Target: TIR domain-containing protein

Target sequence: MTPPSIKYDVFLSFRGEDTRNNFTSHLHKALIDKQIETFFDHNINKGDEITPALRKAIEESRISVVIFSEHYASSTWCLDELVHILECMKHYTQKVIPVFHNIDPSVIRNRTGVIADAFKKHEYRYKDSVDQVQRWKDALKEAANLAGFFSSFSKCESEIIQQIVEYILKILNDRSPSDNSNLVGTESKIK

Starting minibinder sequence: QEYRFLTEAEAEEYGFIYAVMMLFSSEEKQQEWKKIMREEYKKLGIKESEVEAIAEKIKKEWQ

Folding the sequences together gives this model.
């Protein structure tokens, strides 16, 4: 299967209730200020399934930044995004950067505390779809084992946002932009 | 205590993030970040000295 064409540098996956008007909007602004093409869904995700357009946006992104927060796993929309993001990581060369915002990675990895409470509800509601719930559990564990950033360990959000942006810029620059590469090949520009 | 070996890709990613966190933090906060990262690497079974060695190589190439 050929890789999808790329439309975005970064896709932001986040729980709007937790971070939309603070950490995530600040990160989004910092990315835009660096002319990084960013998908930032301004709509509140209220449905049970992600849309085909959202799935396509994930597929068309070089990097997915997953901002874990207290209520991320309470949203089946976010969990479905995460599953698809990890599928794209495994089947294409897309990069995934987890950001643990005010939540310990081990809470996500082991599904303890508020994550355990969320999954009690999911297990009840989706008791006829055990495989789907297991896919969500596996996705959280896999994502929490990826190298990433910890905003809860910094008293200044601007510092951690700078670190995330600099990491992203390095990833994007290693793609050999036309300014210093004589051979980016026409495929990357056409598709 | 049980440590796992990192794949080449994992080692580069952990090393790069470690390097970024050190380079873009004050010296005082670097010590705080090192303590936090050490704790997380323990939970993952990752040997911190391996990540530090890779981060130093990345820092030299960055400059």
């Amino acid at each position: 299967m050929t890789p999808p064409s790329i439309k975005y540098d970064v896709f932001l996956s986040f729980r709007g209730e937790d971070t939309r008007n603070n950490f995530t909007s600040h990160l989004h602004k910092a990315l835009i200020d660096k002319q990084i093409e960013t998908f930032f869904d301004h709509n509140i995700n209220k449905g049970d399934e992600i849309t085909p357009a959202l799935r396509k946006a994930i597929e068309e992104s070089r990097i997915s930044v997953v901002i874990f927060s207290e209520h991320y796993a309470s949203s089946t929309w976010c969990l479905d995004e995460l599953v698809h993001i990890l599928e794209c990581m495994k089947h294409y060369t897309q990069k995934v950067i987890p950001v643990f915002h005010n939540i310990d990675p081990s809470v996500i990895r082991n599904r303890t505390g508020v994550i355990a409470d969320a999954f009690k509800k999911h297990e009840y509601r989706y008791k006829d779809s055990v495989d789907q719930v297991q896919r969500w559990k596996d996705a959280l564990k896999e994502a929490a084992n990826l190298a990433g950033f910890f905003s809860s360990f910094s008293k200044c959000e601007s510092e951690i946002i700078q670190q995330i942006v600099e990491y992203i810029l390095k990833i994007l620059n290693d793609r050999s932009p036309s300014d210093n590469s004589n051979l980016v090949g026409t495929e990357s520009k056409i598709k | 205590q049980e440590y796992r070996f990192l794949t080449e890709a994992e080692a580069e990613e952990y090393g790069f993030i470690y390097a970024v966190m050190m380079l873009f933090s004050s010296e005082e906060k670097q010590q705080e970040w090192k303590k936090i990262m050490r704790e997380e690497y323990k939970k993952l079974g990752i040997k911190e000295s391996e990540v530090e060695a890779i981060a130093e190589k990345i820092k030299k190439e960055w400059q």

All structures and outcomes here are computed rather than measured, with each effect judged by comparing predicted interfaces.

## Design 1: Glu13Gln

Glu13Gln, in the binder's first helix, gives a large predicted gain in binding. The glutamate forms a salt bridge with target Lys95, whereas the glutamine hydrogen-bonds to the backbone of target Val96 and Ala147 and rests against Ala147. A neutral amide can donate hydrogen bonds as well as accept them, which may suit this exposed backbone. This design becomes the parent, the sequence on which further mutations are made.

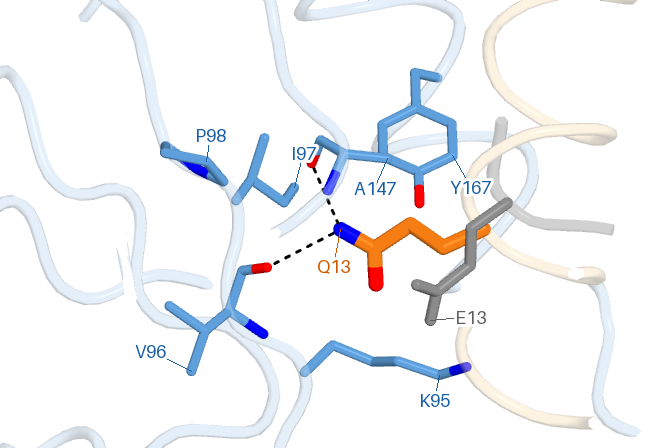
Glu13Gln near target Lys95, Val96 and Ala147, with the old side chain in gray, the new one in orange and target residues in blue. Each close-up shows one of several predicted models, with close polar atoms joined by dashes; only those that persist from model to model count as bonds in the text.

## Design 2: Trp62Leu

Predicted binding is reduced by Trp62Leu, in the third helix. Both side chains touch target Lys170, and the leucine also reaches target Leu183, but the binder shifts. The broad indole ring may help seat it in a way that leucine cannot. The parent keeps Trp62.

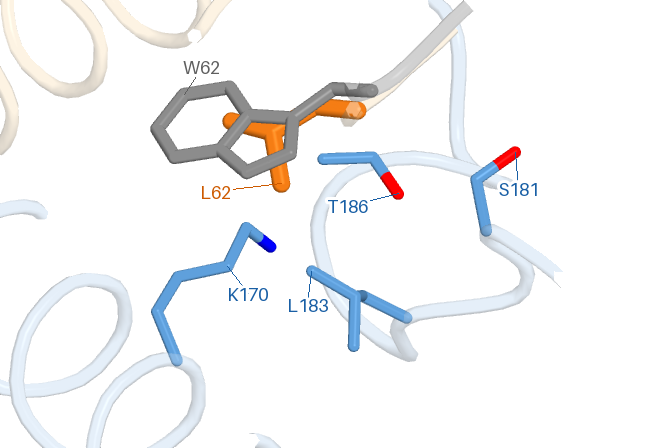
Trp62Leu beside target Lys170 and Leu183.

## Design 3: Phe16Leu and Leu44Phe

Phe16Leu in the first helix and Leu44Phe in the second together cause a large predicted loss. Binder position 16 stays against target Tyr167 and adds Lys170, while position 44 stays against target Arg109. The binder moves somewhat, but these contacts do not explain the loss, and neither mutation can be singled out. Both are dropped.

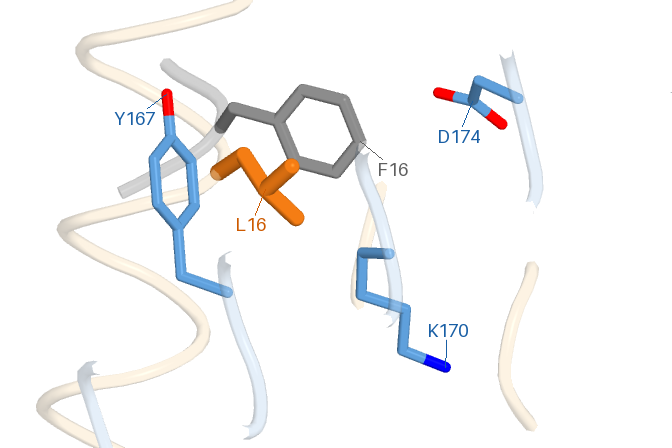
Phe16Leu with target Tyr167, Lys170 and Asp174.

## Design 4: Ile17Gln and Trp33Lys

Pairing Ile17Gln in the first helix with Trp33Lys in the second is predicted to be very harmful. In the parent, Ile17 nestles among target Ala147, Gly148, Phe149 and Tyr167, and Trp33 meets target Phe153. The variant cannot be placed reliably on the target, so its contacts are unknown. Lost hydrophobic packing is a plausible cause, though this pair cannot show at which position. The parent stands.

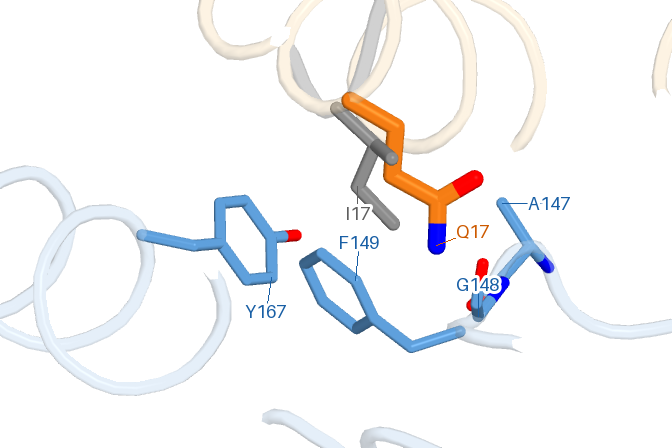
Ile17Gln laid onto the parent's pose, with target Ala147, Gly148, Phe149 and Tyr167.

## Design 5: Tyr14Ser

Tyr14Ser, in the first helix, leaves predicted binding essentially unchanged. The tyrosine hydrogen-bonds to the backbone of target Asn145 and lies against Ala147, which the serine only grazes. Binder Lys43 meanwhile gains a salt bridge to target Asp104. The tyrosine appears dispensable in this setting, but serine offers no advantage and is not adopted.

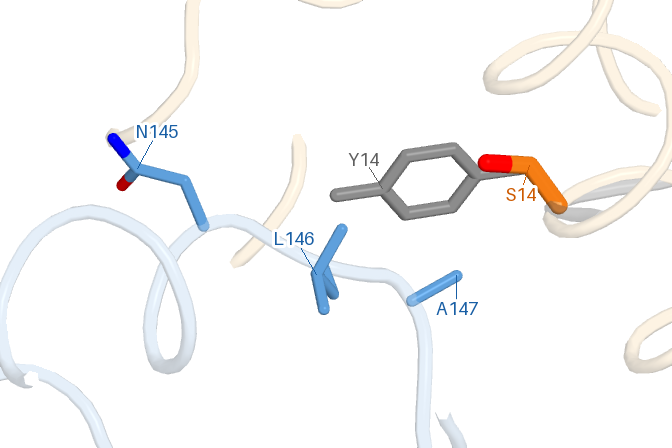
Tyr14Ser next to target Asn145, Leu146 and Ala147.

## Design 6: Gln13Ile

A large predicted loss follows Gln13Ile. The hydrogen bonds to the backbone of target Val96 and Ala147 disappear, and the binder docks differently. Its Ile13 now touches target Ala147, Gly148, Phe149 and Tyr167, the same patch that Ile17 occupies in the parent. A second isoleucine one helical turn away may compete for that patch and pull the helix out of register. Gln13 stays.

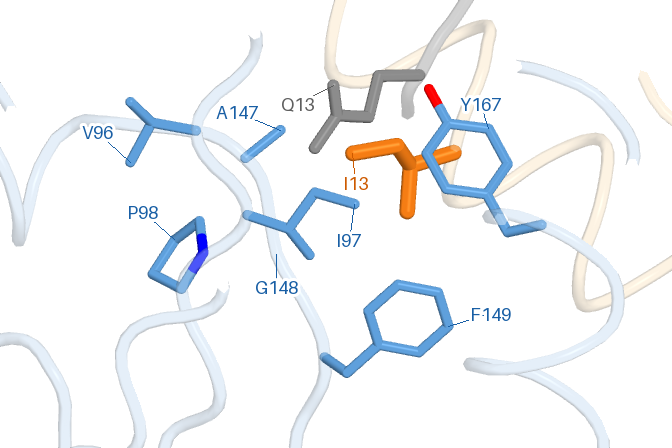
Gln13Ile among target Val96, Ala147, Gly148, Phe149 and Tyr167.

## Design 7: Phe24Arg and Ser25Gln

Phe24Arg and Ser25Gln, where the first helix runs into a loop, sharply reduce predicted binding. In the parent, Phe24 leans on target Glu166, and both its backbone and Ser25 hydrogen-bond to target Gln163. The new arginine forms a salt bridge with Glu166, and the glutamine bonds to target Glu159. These polar contacts apparently fail to replace the ring's packing and the bonds to Gln163. Neither mutation is kept.

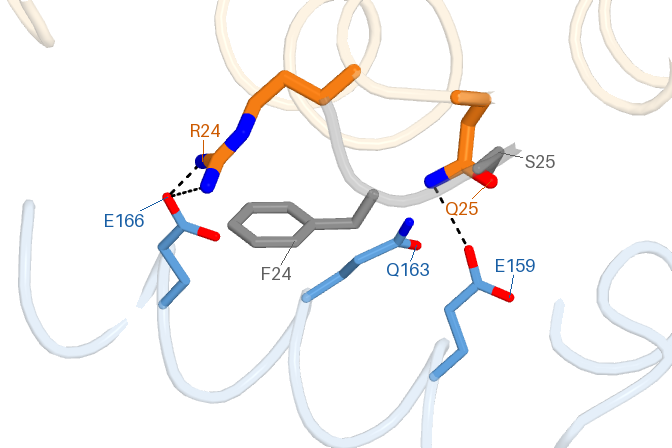
Phe24Arg and Ser25Gln with target Glu159, Gln163 and Glu166, the parent laid onto the new pose.

## Design 8: Phe24Asn and Lys43Asn

With Phe24Asn and the second-helix mutation Lys43Asn, predicted binding is reduced. Asn24 has no stable partner, giving up target Gln163 and Glu166, while position 43 only skims the surface around target Ser106 before and after. The binder shifts, and its Val20 leaves target Tyr167. The contacts make position 24 the likelier cause, although it is not tested alone. The parent is retained.

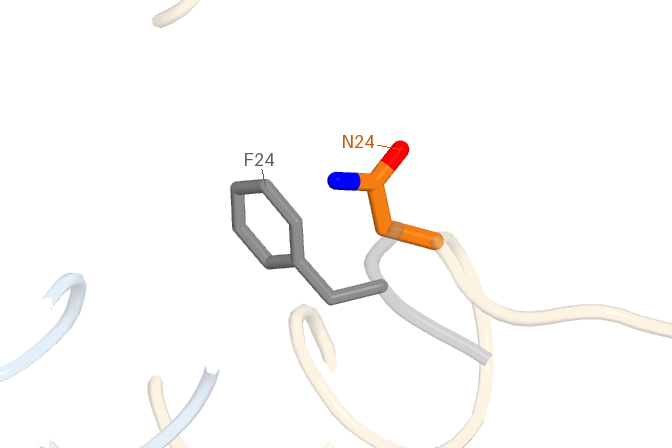
Phe24Asn, with the parent laid onto the new pose and no target residue near enough to draw.

## Design 9: Ile17Gln

On its own, Ile17Gln produces a large predicted loss. The glutamine still touches target Phe149 and hydrogen-bonds to the backbone of Phe150, but it loses target Ala147, Gly148 and Tyr167 as the binder takes up a different arrangement. This suggests that Ile17 is a hydrophobic anchor, and that replacing it could account for the loss in Design 4 even without Trp33Lys. Ile17 remains.

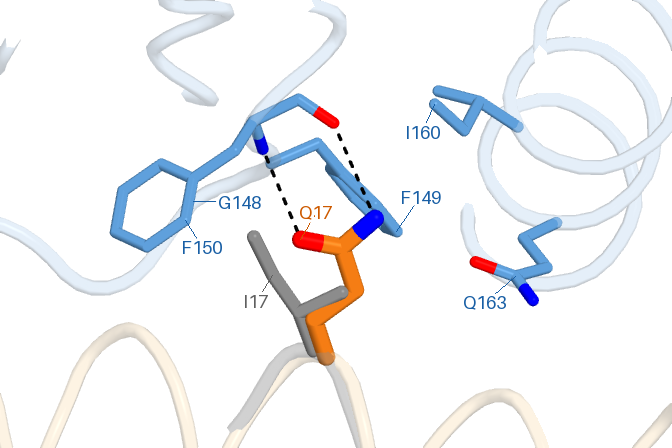
Ile17Gln near target Gly148, Phe149 and Phe150, with the parent superimposed on the new pose.

## Design 10: Trp33Asn

Trp33Asn is predicted to be helpful. The much smaller asparagine keeps the contact with target Phe153. Elsewhere, binder Phe24 gains target Gln162 and binder Lys43 pairs with target Asp104, while binder Met37 leaves target Phe150. Removing bulk may let the helices settle more favorably, as the local contact alone offers no explanation. This design is the new parent.

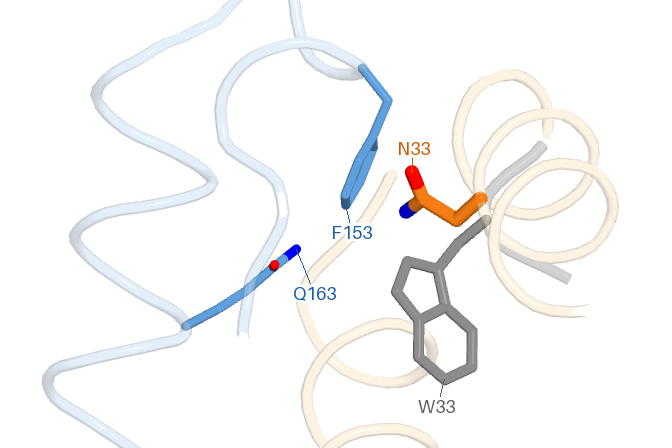
Trp33Asn with target Phe153 and Gln163.

## Design 11: Tyr14Ile and Phe16Glu

Together, Tyr14Ile and Phe16Glu improve predicted binding. Ile14 still touches target Ala147 but lacks the hydrogen bond to Asn145. Where Phe16 lies against target Tyr167 and Lys170, Glu16 both touches and hydrogen-bonds to Tyr167, although it sits near the like-charged target Asp174. The new bond may outweigh that repulsion, but the credit cannot be divided between the mutations. Both pass into the parent.

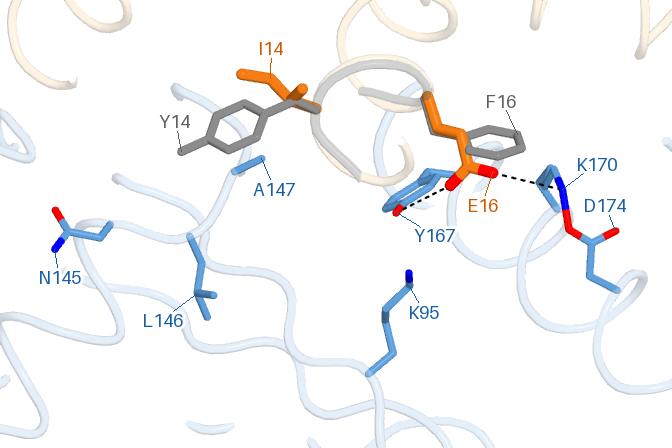
Phe16Glu and Tyr14Ile with target Asn145, Ala147, Tyr167, Lys170 and Asp174.

## Design 12: Ser25Arg

Predicted binding is greatly reduced by Ser25Arg. The serine's hydrogen bond to target Gln163 gives way to simple contact and a salt bridge with target Glu166. Next door, binder Phe24 loses its hold on target Gln162, Gln163 and Glu166. A long side chain probably disrupts this close fit, consistent with the glutamine in Design 7. The parent keeps Ser25.

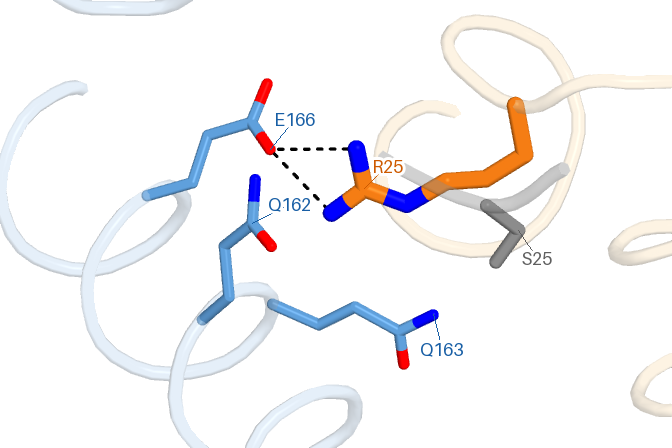
Ser25Arg beside target Gln162, Gln163 and Glu166, with the parent laid onto the new pose.

## Design 13: Phe24Ile and Ser26Lys

Phe24Ile combined with the loop mutation Ser26Lys is predicted to be very harmful. Ile24 preserves the contacts with target Gln162 and Glu166 and the backbone hydrogen bond to Gln163, and position 26 only brushes target Glu159 as either residue. The contacts do not explain this result. Both mutations are set aside.

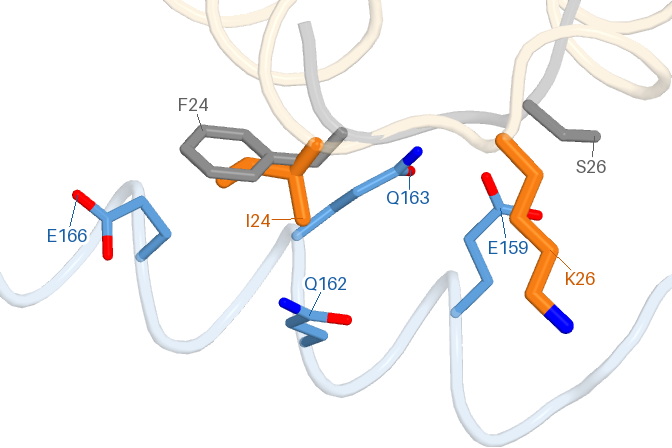
Phe24Ile and Ser26Lys with target Glu159, Gln162, Gln163 and Glu166.

## Design 14: Ile14Val and Val20Leu

Ile14Val and Val20Leu, both in the first helix, are predicted to be harmless as a pair, with no clear gain. Position 14 still meets target Ala147, and position 20 still meets target Gln163 and Tyr167. Changes nearby may cancel out: binder Glu12 gains a salt bridge to target Lys170, for example, while binder Glu16 loses its hydrogen bond to Tyr167. The parent stays as it is.

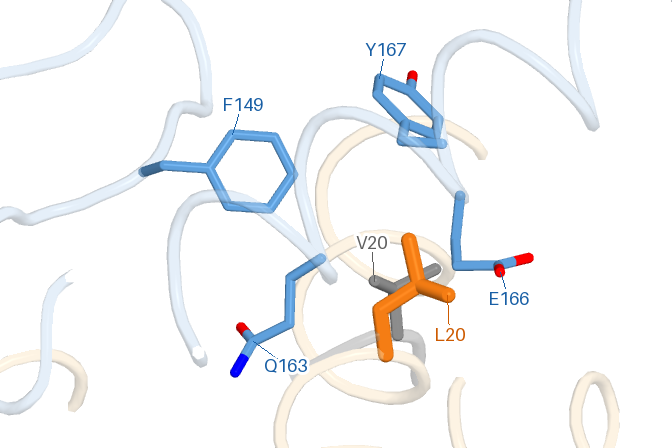
Val20Leu among target Phe149, Gln163, Glu166 and Tyr167.

## Design 15: Ile14Tyr and Val20Leu

Ile14Tyr with Val20Leu yields a predicted gain. Tyr14 restores the hydrogen bond to the backbone of target Asn145, and Leu20 keeps the valine's partners, target Gln163 and Tyr167. Binder Ser26 adds a backbone hydrogen bond to target Glu159, while binder Gln13 lets go of target Val96 and Ala147. This design differs from Design 14 only at position 14, so tyrosine is favored over valine alongside Leu20, even though it seems dispensable in Design 5. Both mutations are kept.

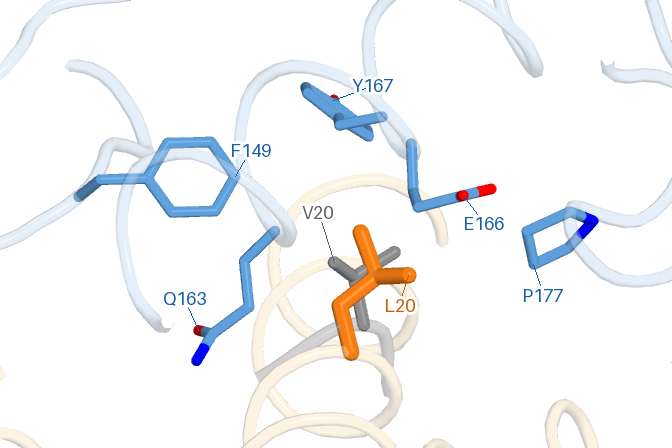
Val20Leu with target Phe149, Gln163, Tyr167 and Pro177.

## What the predictions favor

Design 15 is the best overall, with a confidently modelled interface and greatly improved predicted binding. It differs from the start by Glu13Gln, Phe16Glu, Val20Leu and Trp33Asn.

Final sequence: QEYRFLTEAEAEQYGEIYALMMLFSSEEKQQENKKIMREEYKKLGIKESEVEAIAEKIKKEWQ

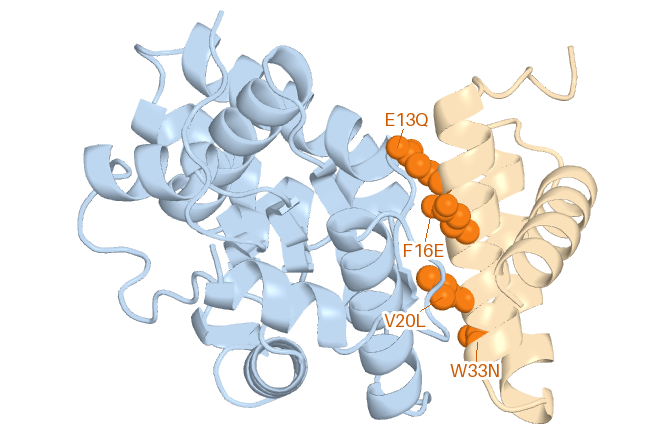
The final complex, with the target in pale blue, the binder in pale orange and side chains that differ from the start as orange spheres.

The predictions favor a first helix with a nonpolar face: Ile17 on target Ala147 to Phe149 and Tyr167, valine or leucine at 20 against target Gln163 and Tyr167, and Phe24 over target Gln162, Gln163 and Glu166. Every replacement of Phe24 fares worse, although each comes with a second mutation. Position 25 appears to need a small hydrogen-bonding residue, serine, for target Gln163.

Around this core, glutamine is preferred at 13, though its backbone bonds are absent from the final model and may not be the whole reason. Position 14 tolerates several side chains, with tyrosine favored in the final setting, and position 16 accepts glutamate, which joins binder Glu12 in pairing with target Lys170. In the second helix, asparagine is preferred to tryptophan at 33. Binder Ile36, Met37 and Glu40 cover target Phe150, and Glu40 and Lys43 form salt bridges with target Arg109 and Asp104 respectively, but none of these is tested alone.

The predictions argue against a polar residue at 17, isoleucine at 13, a long side chain at 25 and leucine in place of Trp62. They also disfavor gaining a salt bridge to target Glu166 at the expense of the fit of binder Phe24 and Ser25.